# Changing a minibinder against a bacterial SH3b domain

The target is an SH3b domain-containing protein from a Magnetococcales bacterium.

Target sequence: MKKTIQNLLLTSLLLTTSHAIAQEVDEMDIMYGSIRKSEANVRSGPGTQYPILWIYKKFGYPVEIIRKYQSWYQVRDIEGEMGWVYKSLISKRRTTLVGEGKPLVMYKQPDATEPLIKFAPGVILAVDHCTPHLCKIVYGNLSGWVVKKRLEMGVY

Starting binder: QGPFAPLVARVYKEFMENLDPGNPAAKYSEAQLRDFFEEIQEILDDAQKEDGLSEEEAEKLLRASVSLLDQGADRKDIIDLLYEIFPGPPDDAQ

A model of the two together, with the target as the first chain:
Amino acid sequence: MKKTIQNLLLTSLLLTTSHAIAQEVDEMDIMYGSIRKSEANVRSGPGTQYPILWIYKKFGYPVEIIRKYQSWYQVRDIEGEMGWVYKSLISKRRTTLVGEGKPLVMYKQPDATEPLIKFAPGVILAVDHCTPHLCKIVYGNLSGWVVKKRLEMGVY
Amino acid sequence: QGPFAPLVARVYKEFMENLDPGNPAAKYSEAQLRDFFEEIQEILDDAQKEDGLSEEEAEKLLRASVSLLDQGADRKDIIDLLYEIFPGPPDDAQ
């Protein structure tokens, strides 16, 4: 890491122990998140000493955060695969993925009377919140409602 | 419980005591603001451990983050900026 703290903040504002004692892994309630960058290494354990198992290659790919150890999250993906990702690569921005089937229709209103756009299976969508049957999503400058059961991850 | 927990608690208390309806951050619930400050604390605590971040530097970053929030920046964009400063190990950072 070579960025100076002060330089980054100024451009934004003008124009924020170990003696062989192993730390306990934090158990957490499941939290929803997403991949913050275009690539994220997934390791077999919480540290750079652990081998990379695979690489997520899609910005915004949805994950569940299930454990934390030091600066590492253990995540679970849509396929049920689990591994460890460095904390800076995980965003708390809630996302989901359009499941298999016909294109998913987004409606302007929750009563599903005014279709706005359709999404192909596999499209990643930002989730604002969900009701029992619908989720409000954001896509670019649009927001609207989709059927919750068509979504994979982060809505149940 | 991290090394900057007292600092963050102090600044959070200061912020909440001075938060008025005209502040753009007044749109957030108390729970949302607490979560935001806790996420900042996690980043700063990790930066102390990984990068040797001093308390003076942590306070400057925290107060700059609060200043951005006061100016109407989105909480998640502020978190993104902090992670650009502290991206982590080279093999796992961009």

All structures and binding effects here are computed estimates that experiments would have to confirm.

## Trial 1: p.Asp74Ser/p.Lys76Phe

Binder loop residue Asp74 has no steady target contact; Lys76, on helix 4, rests against target Arg93. When both changes are introduced, the predicted complex is much tighter, making this the baseline. The pose shifts, and Phe76 packs against target Lys92 and Arg93. Replacing a positive charge with a ring probably suits these basic neighbours, although Ser74, still without contacts, may contribute.

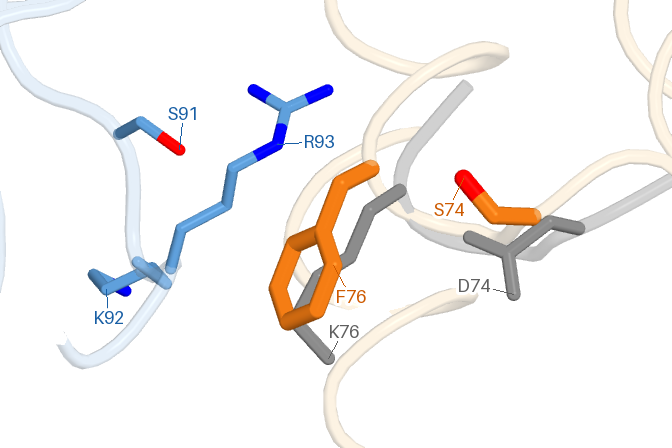
p.Asp74Ser/p.Lys76Phe near target Lys92 and Arg93, with old side chains gray, new ones orange and target residues blue. Throughout, dashed lines are the polar contacts of just the one model drawn; some don't hold up in repeat predictions, and the text doesn't count them.

## Trial 2: p.Asp46Glu/p.Asp80Glu/p.Asp92Leu

Binder Asp46 (helix 2) forms a salt bridge with target Lys87, Asp80 (helix 4) with target Arg36 and Arg93, and Asp92 (tail loop) with target Arg43. Owing to these changes, the modelled complex weakens sharply. Glu46 keeps its bridge, but Glu80 loses Arg93, and Leu92 trades Arg43 and Trp72 for target Tyr86. The lost charge pairs may be responsible.

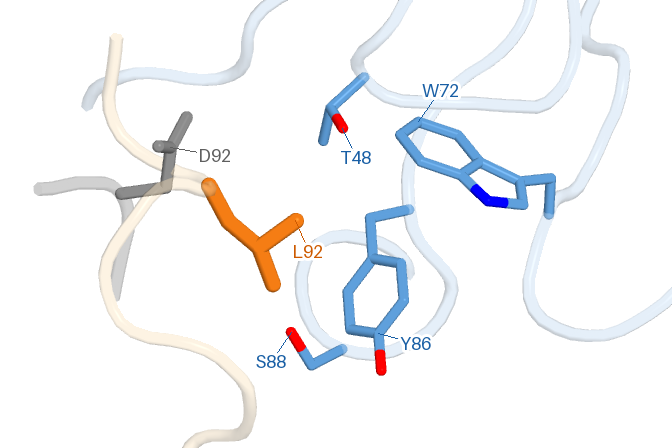
p.Asp92Leu near target Trp72 and Tyr86, with the old binder overlaid.

## Trial 3: p.Asp92Ile/p.Ala93Asn

Binder Asp92 contacts target Arg43 and Trp72, while Ala93 grazes target Lys37, Ser88 and Leu89. The substitutions are roughly neutral for predicted affinity, so the baseline stays. Ile92 loses its contacts, but a backbone hydrogen bond from Asn93 to target Asn41 and a salt bridge from binder Asp35 to target Lys92 may compensate.

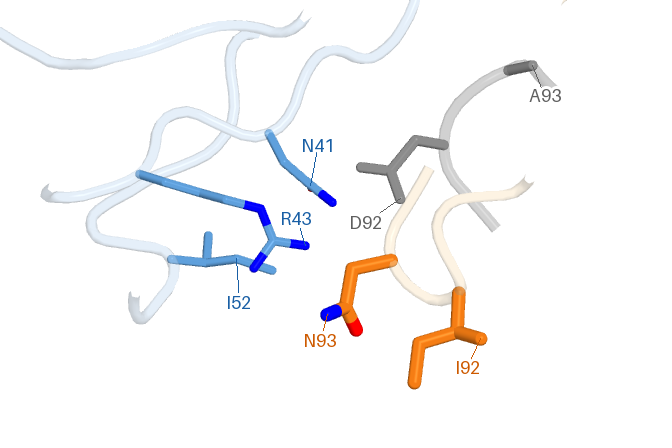
p.Asp92Ile/p.Ala93Asn near target Asn41 and Arg43, with the old binder overlaid.

## Trial 4: p.Tyr83Phe/p.Pro87Val/p.Asp91Ile

Tyr83, on binder helix 4, lies against target Arg36, Lys87 and Ser88. Tail residues Pro87 and Asp91 make backbone hydrogen bonds to target Ser88 and Asn41, respectively. With these changes, predicted binding suffers badly. Phe83 loses Lys87 and both bonds disappear, suggesting that tail geometry matters.

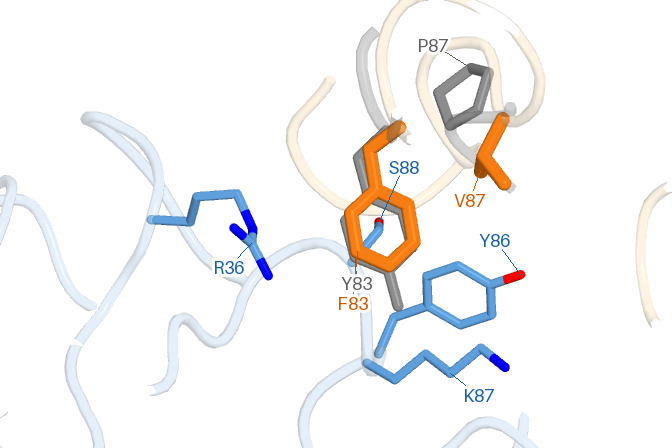
p.Tyr83Phe/p.Pro87Val near target Arg36, Lys87 and Ser88.

## Trial 5: p.Glu42Ser/p.Phe76Asn

Consider Glu42, on binder helix 2, which bridges target Lys68 and Lys87, and Phe76, against target Lys92 and Arg93. Changing both lowers predicted affinity relative to the baseline. Ser42 hydrogen-bonds to Lys87 and Asn76 touches only Arg93, so lost charge pairing and reduced packing are both plausible causes.

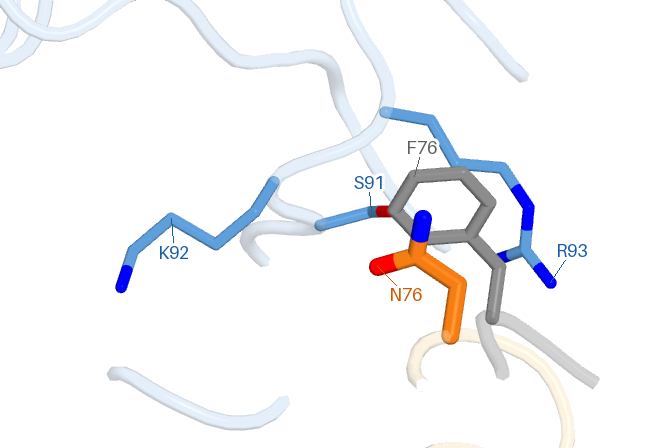
p.Phe76Asn near target Lys92 and Arg93.

## Trial 6: p.Asn23Gly/p.Tyr83Asn/p.Pro89Phe

Binder loop residue Asn23 has no steady contact, Tyr83 covers target Arg36, Lys87 and Ser88, and tail residue Pro89 touches target Thr48 and Tyr86. Against the baseline, the prediction is far worse. Asn83 retains only Arg36 and Phe89 only Tyr86, so thinner packing is a likely cause.

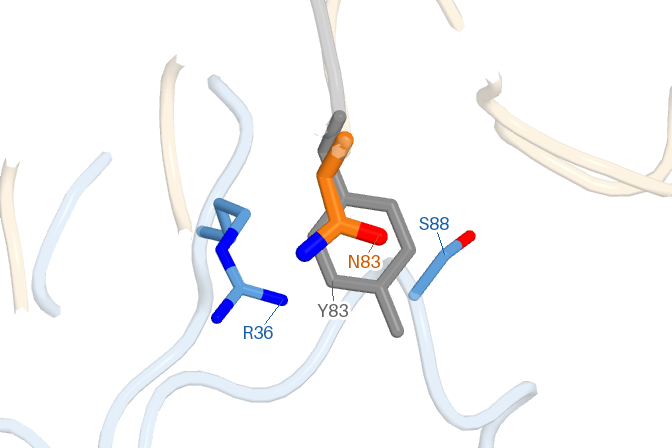
p.Tyr83Asn near target Arg36 and Ser88, with the old binder overlaid.

## Trial 7: p.Glu42Arg/p.Asp51Thr/p.Tyr83Arg

Binder Glu42 and Tyr83 both touch target Lys87; Asp51, on helix 2, has no lasting partner. When these changes are introduced, the predicted complex is much weaker, with no reliable pose. Two added arginines facing a basic surface probably bring repulsion.

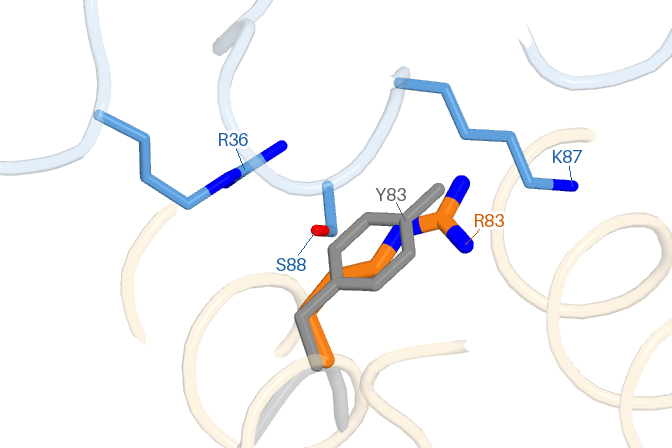
p.Tyr83Arg overlaid on the baseline pose near target Arg36 and Lys87.

## Trial 8: p.Asp77Glu/p.Pro89Ile

Asp77, on binder helix 4, pairs with target Arg93, and Pro89 touches target Thr48 and Tyr86. After both changes, the modelled complex holds about as before, and the baseline stays. Glu77 only brushes Arg93 and Ile89 keeps just Tyr86, so the lost contacts seem dispensable here.

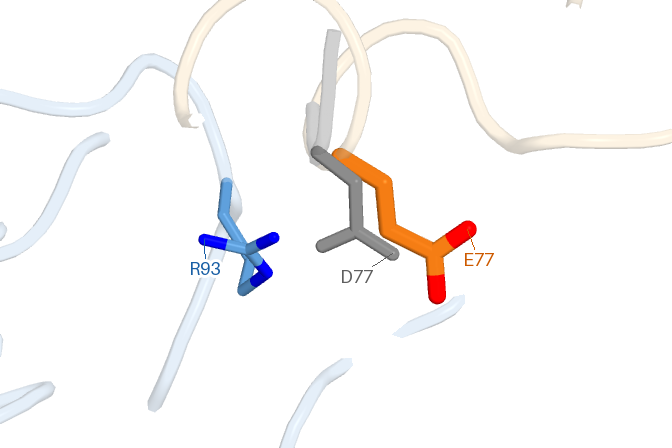
p.Asp77Glu near target Arg93.

## Trial 9: p.Asp46Thr/p.Asp70Glu

Binder Asp46 bridges target Lys87; Asp70, on helix 3, has no steady contact. The substitutions enhance predicted affinity and become the baseline. Thr46 hydrogen-bonds to Lys87 and packs against it, while binder Glu42 gains a backbone hydrogen bond there. This may offset the lost charge, though Glu70, still without contacts, could also matter.

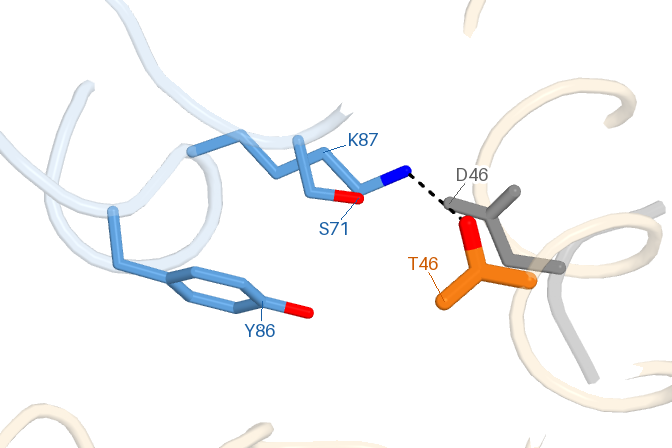
p.Asp46Thr near target Ser71, Tyr86 and Lys87.

## Trial 10: p.Asp77Leu/p.Glu84Lys/p.Asp91Leu

Binder Asp77 pairs with target Arg93, Glu84 (helix 4) grazes target Lys37, and Asp91's backbone bonds to target Asn41. Here predicted binding suffers greatly. Those interactions fade, Leu91 settles on target Leu89, and binder Asp92 loses target Arg43. Removing three acids while adding a lysine probably mismatches this positive surface.

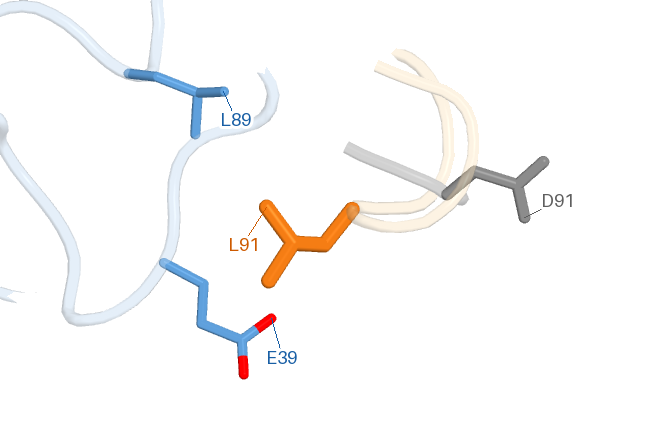
p.Asp91Leu near target Glu39 and Leu89, with the old binder overlaid.

## Trial 11: p.Ala31Glu/p.Glu50Leu

Consider binder helix 2, where Ala31 has no steady contact and Glu50 skims target Tyr86. Changing both lowers predicted affinity. Neither replacement engages the target, yet binder Asp92 loses target Arg43 and Trp72 as Asp91 takes over Arg43. Local contacts do not explain this rearrangement.

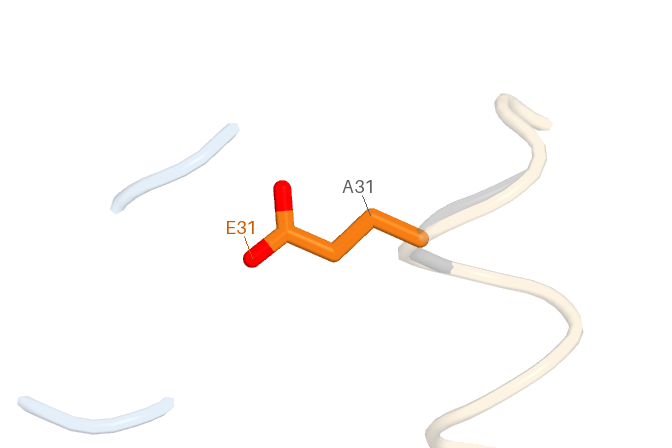
p.Ala31Glu with the old binder overlaid and no target residue close enough to draw.

## Trial 12: p.Phe76Gln/p.Tyr83Ser

Binder Phe76 lies on target Lys92 and Arg93, and Tyr83 on target Arg36, Lys87 and Ser88. The variant is predicted to bind far worse than the baseline. No dependable pose emerges, plausibly because helix 4 loses both packing rings.

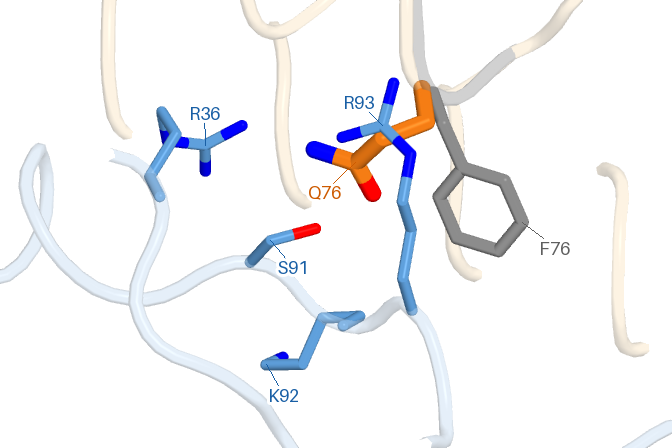
p.Phe76Gln overlaid on the baseline pose near target Lys92 and Arg93.

## Trial 13: p.Glu39Trp/p.Asp92Thr

Glu39, on binder helix 2, bridges target Arg36, and Asp92 bridges target Arg43. When both are replaced, the predicted complex is much weaker and its pose uncertain. Since trial 3 tolerates losing Asp92, suspicion leans toward bulky, uncharged Trp39, but neither change is isolated.

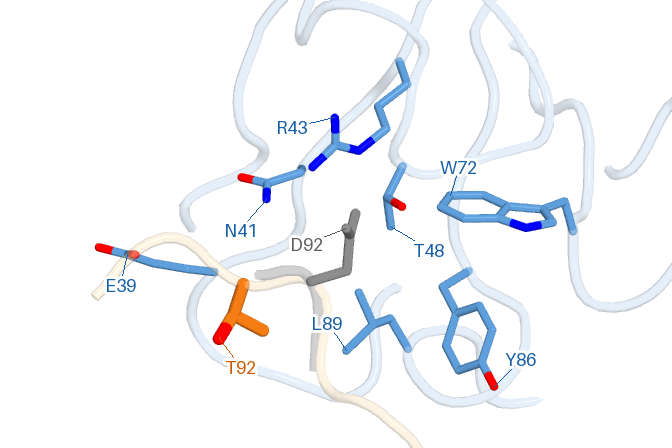
p.Asp92Thr near target Asn41, Arg43 and Trp72.

## Trial 14: p.Ile79Val/p.Asp80Ser/p.Gly88Ala

On binder helix 4, Ile79 grazes target Arg36 and Asp80 bridges target Arg36 and Arg93; tail residue Gly88 brushes target Tyr86. Owing to these changes, the modelled complex weakens severely, leaving no trustworthy pose. Serine cannot replace Asp80's charge, a likely contributor.

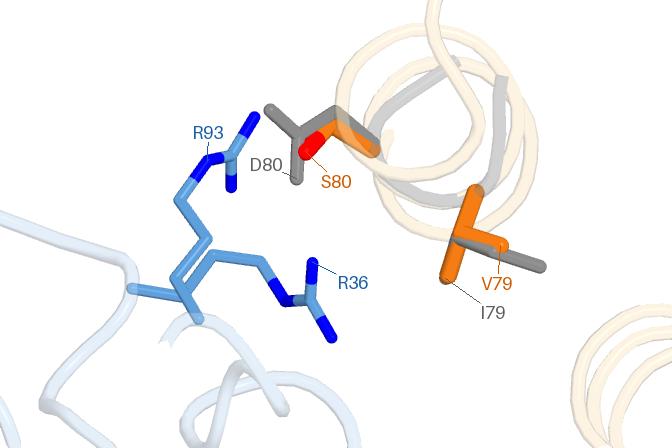
p.Ile79Val/p.Asp80Ser overlaid on the baseline pose near target Arg36 and Arg93.

## Trial 15: p.Glu42Gln/p.Tyr83Arg

Binder Glu42 pairs with target Lys68 and Lys87, and Tyr83 packs on target Arg36, Lys87 and Ser88. The substitutions greatly reduce predicted affinity, and no convincing pose forms. Neutralizing an acid while adding a base probably undermines charge complementarity.

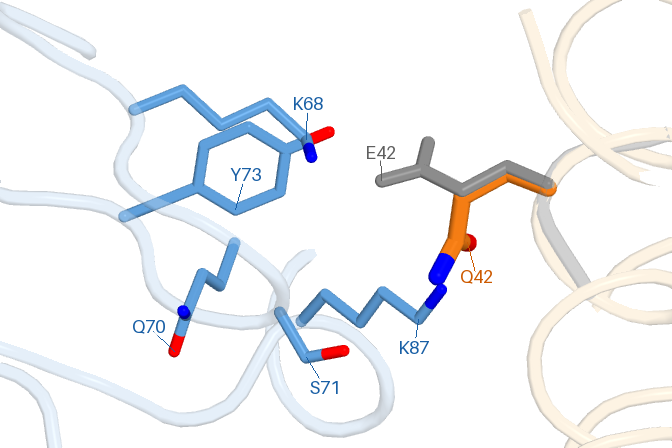
p.Glu42Gln overlaid on the baseline pose near target Lys68 and Lys87.

## Trial 16: p.Ala26Gly/p.Thr46Asp/p.Asp51Gln

Binder Ala26 (loop) and Asp51 lack steady contacts, while Thr46 hydrogen-bonds to target Lys87. With these changes, predicted binding improves, giving a new baseline. Asp46 restores its salt bridge, and in the shifted pose binder Pro90 meets target Tyr86 and Asp92 bonds to target Asn41. Position 46 has now changed both ways in improved variants, so the accompanying changes may matter despite making no contacts.

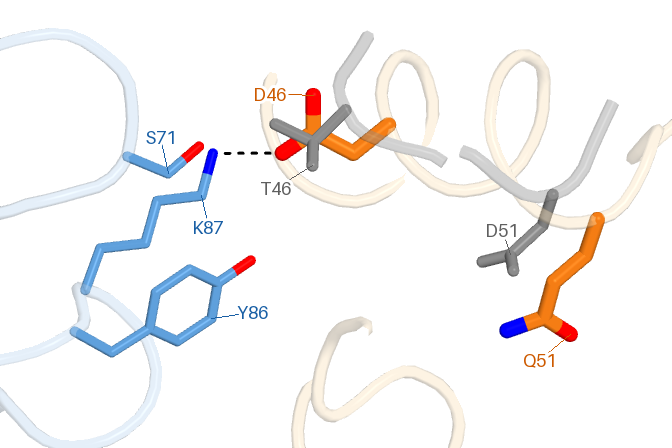
p.Thr46Asp/p.Asp51Gln near target Ser71, Tyr86 and Lys87.

## Trial 17: p.Asp77Gln/p.Gly88Val

Consider binder Asp77, paired with target Arg93, and Gly88, just touching target Tyr86. Replacing them lowers predicted affinity steeply. Gln77 loses the bridge; Val88 packs on target Tyr86 and Ser88, but binder Pro87 loses its backbone bond to Ser88. Branched valine may distort the tail, and losing Asp77's charge may add to the cost.

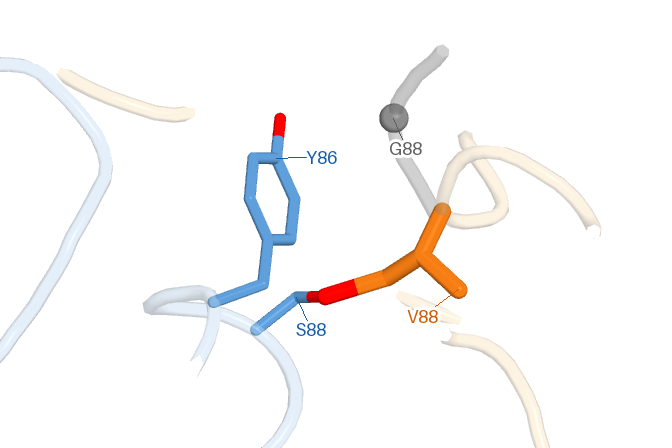
p.Gly88Val near target Tyr86 and Ser88.

## Trial 18: p.Tyr83Arg/p.Ala93Asp

Binder Tyr83 rests on target Arg36 and Ser88, while Ala93 touches target Tyr86 and makes a backbone bond to target Lys37. Compared with the baseline, the predicted result is far worse. In a different pose, Asp93 loses its contacts and Arg83 sits close to Arg36, where like charges probably repel.

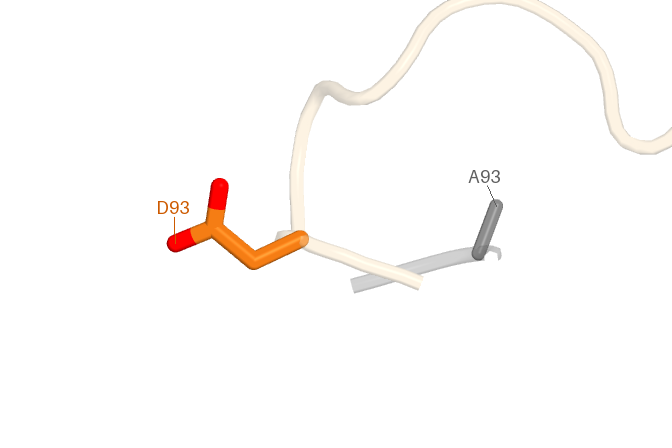
p.Ala93Asp with the old binder overlaid and no target residue close enough to draw.

## What the target wants

The best design comes from trial 16 and is predicted to bind far better than the start. It carries p.Ala26Gly/p.Asp51Gln/p.Asp70Glu/p.Asp74Ser/p.Lys76Phe.

Final binder: QGPFAPLVARVYKEFMENLDPGNPAGKYSEAQLRDFFEEIQEILDDAQKEQGLSEEEAEKLLRASVSLLEQGASRFDIIDLLYEIFPGPPDDAQ

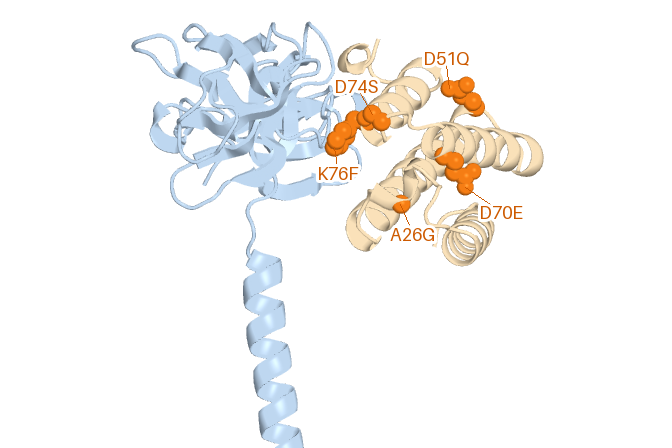
The final complex, with the target pale blue, the binder pale orange and side chains differing from the start as orange spheres.

The predictions favor acids and aromatic rings against this basic surface, although every trial combines changes, so individual roles are inferred. On binder helix 2, Glu39 pairs with target Arg36, and Glu42 with target Lys68 and Lys87. Position 46 meets Lys87 with either aspartate or threonine. On helix 4, Asp80 bridges target Arg36 and Arg93, and position 77 appears to prefer an acid. Phe76 covers target Lys92 and Arg93, and Tyr83 covers target Arg36 and Ser88.

In the binder's tail, the models favor Pro87 for its backbone bond to target Ser88, followed by a flexible Gly88. Asp92 engages target Asn41, Arg43 and Trp72, though its loss can apparently be offset. The predictions argue against adding positive charge at the interface, stripping away several acids, or replacing the rings at 76 and 83 with polar side chains.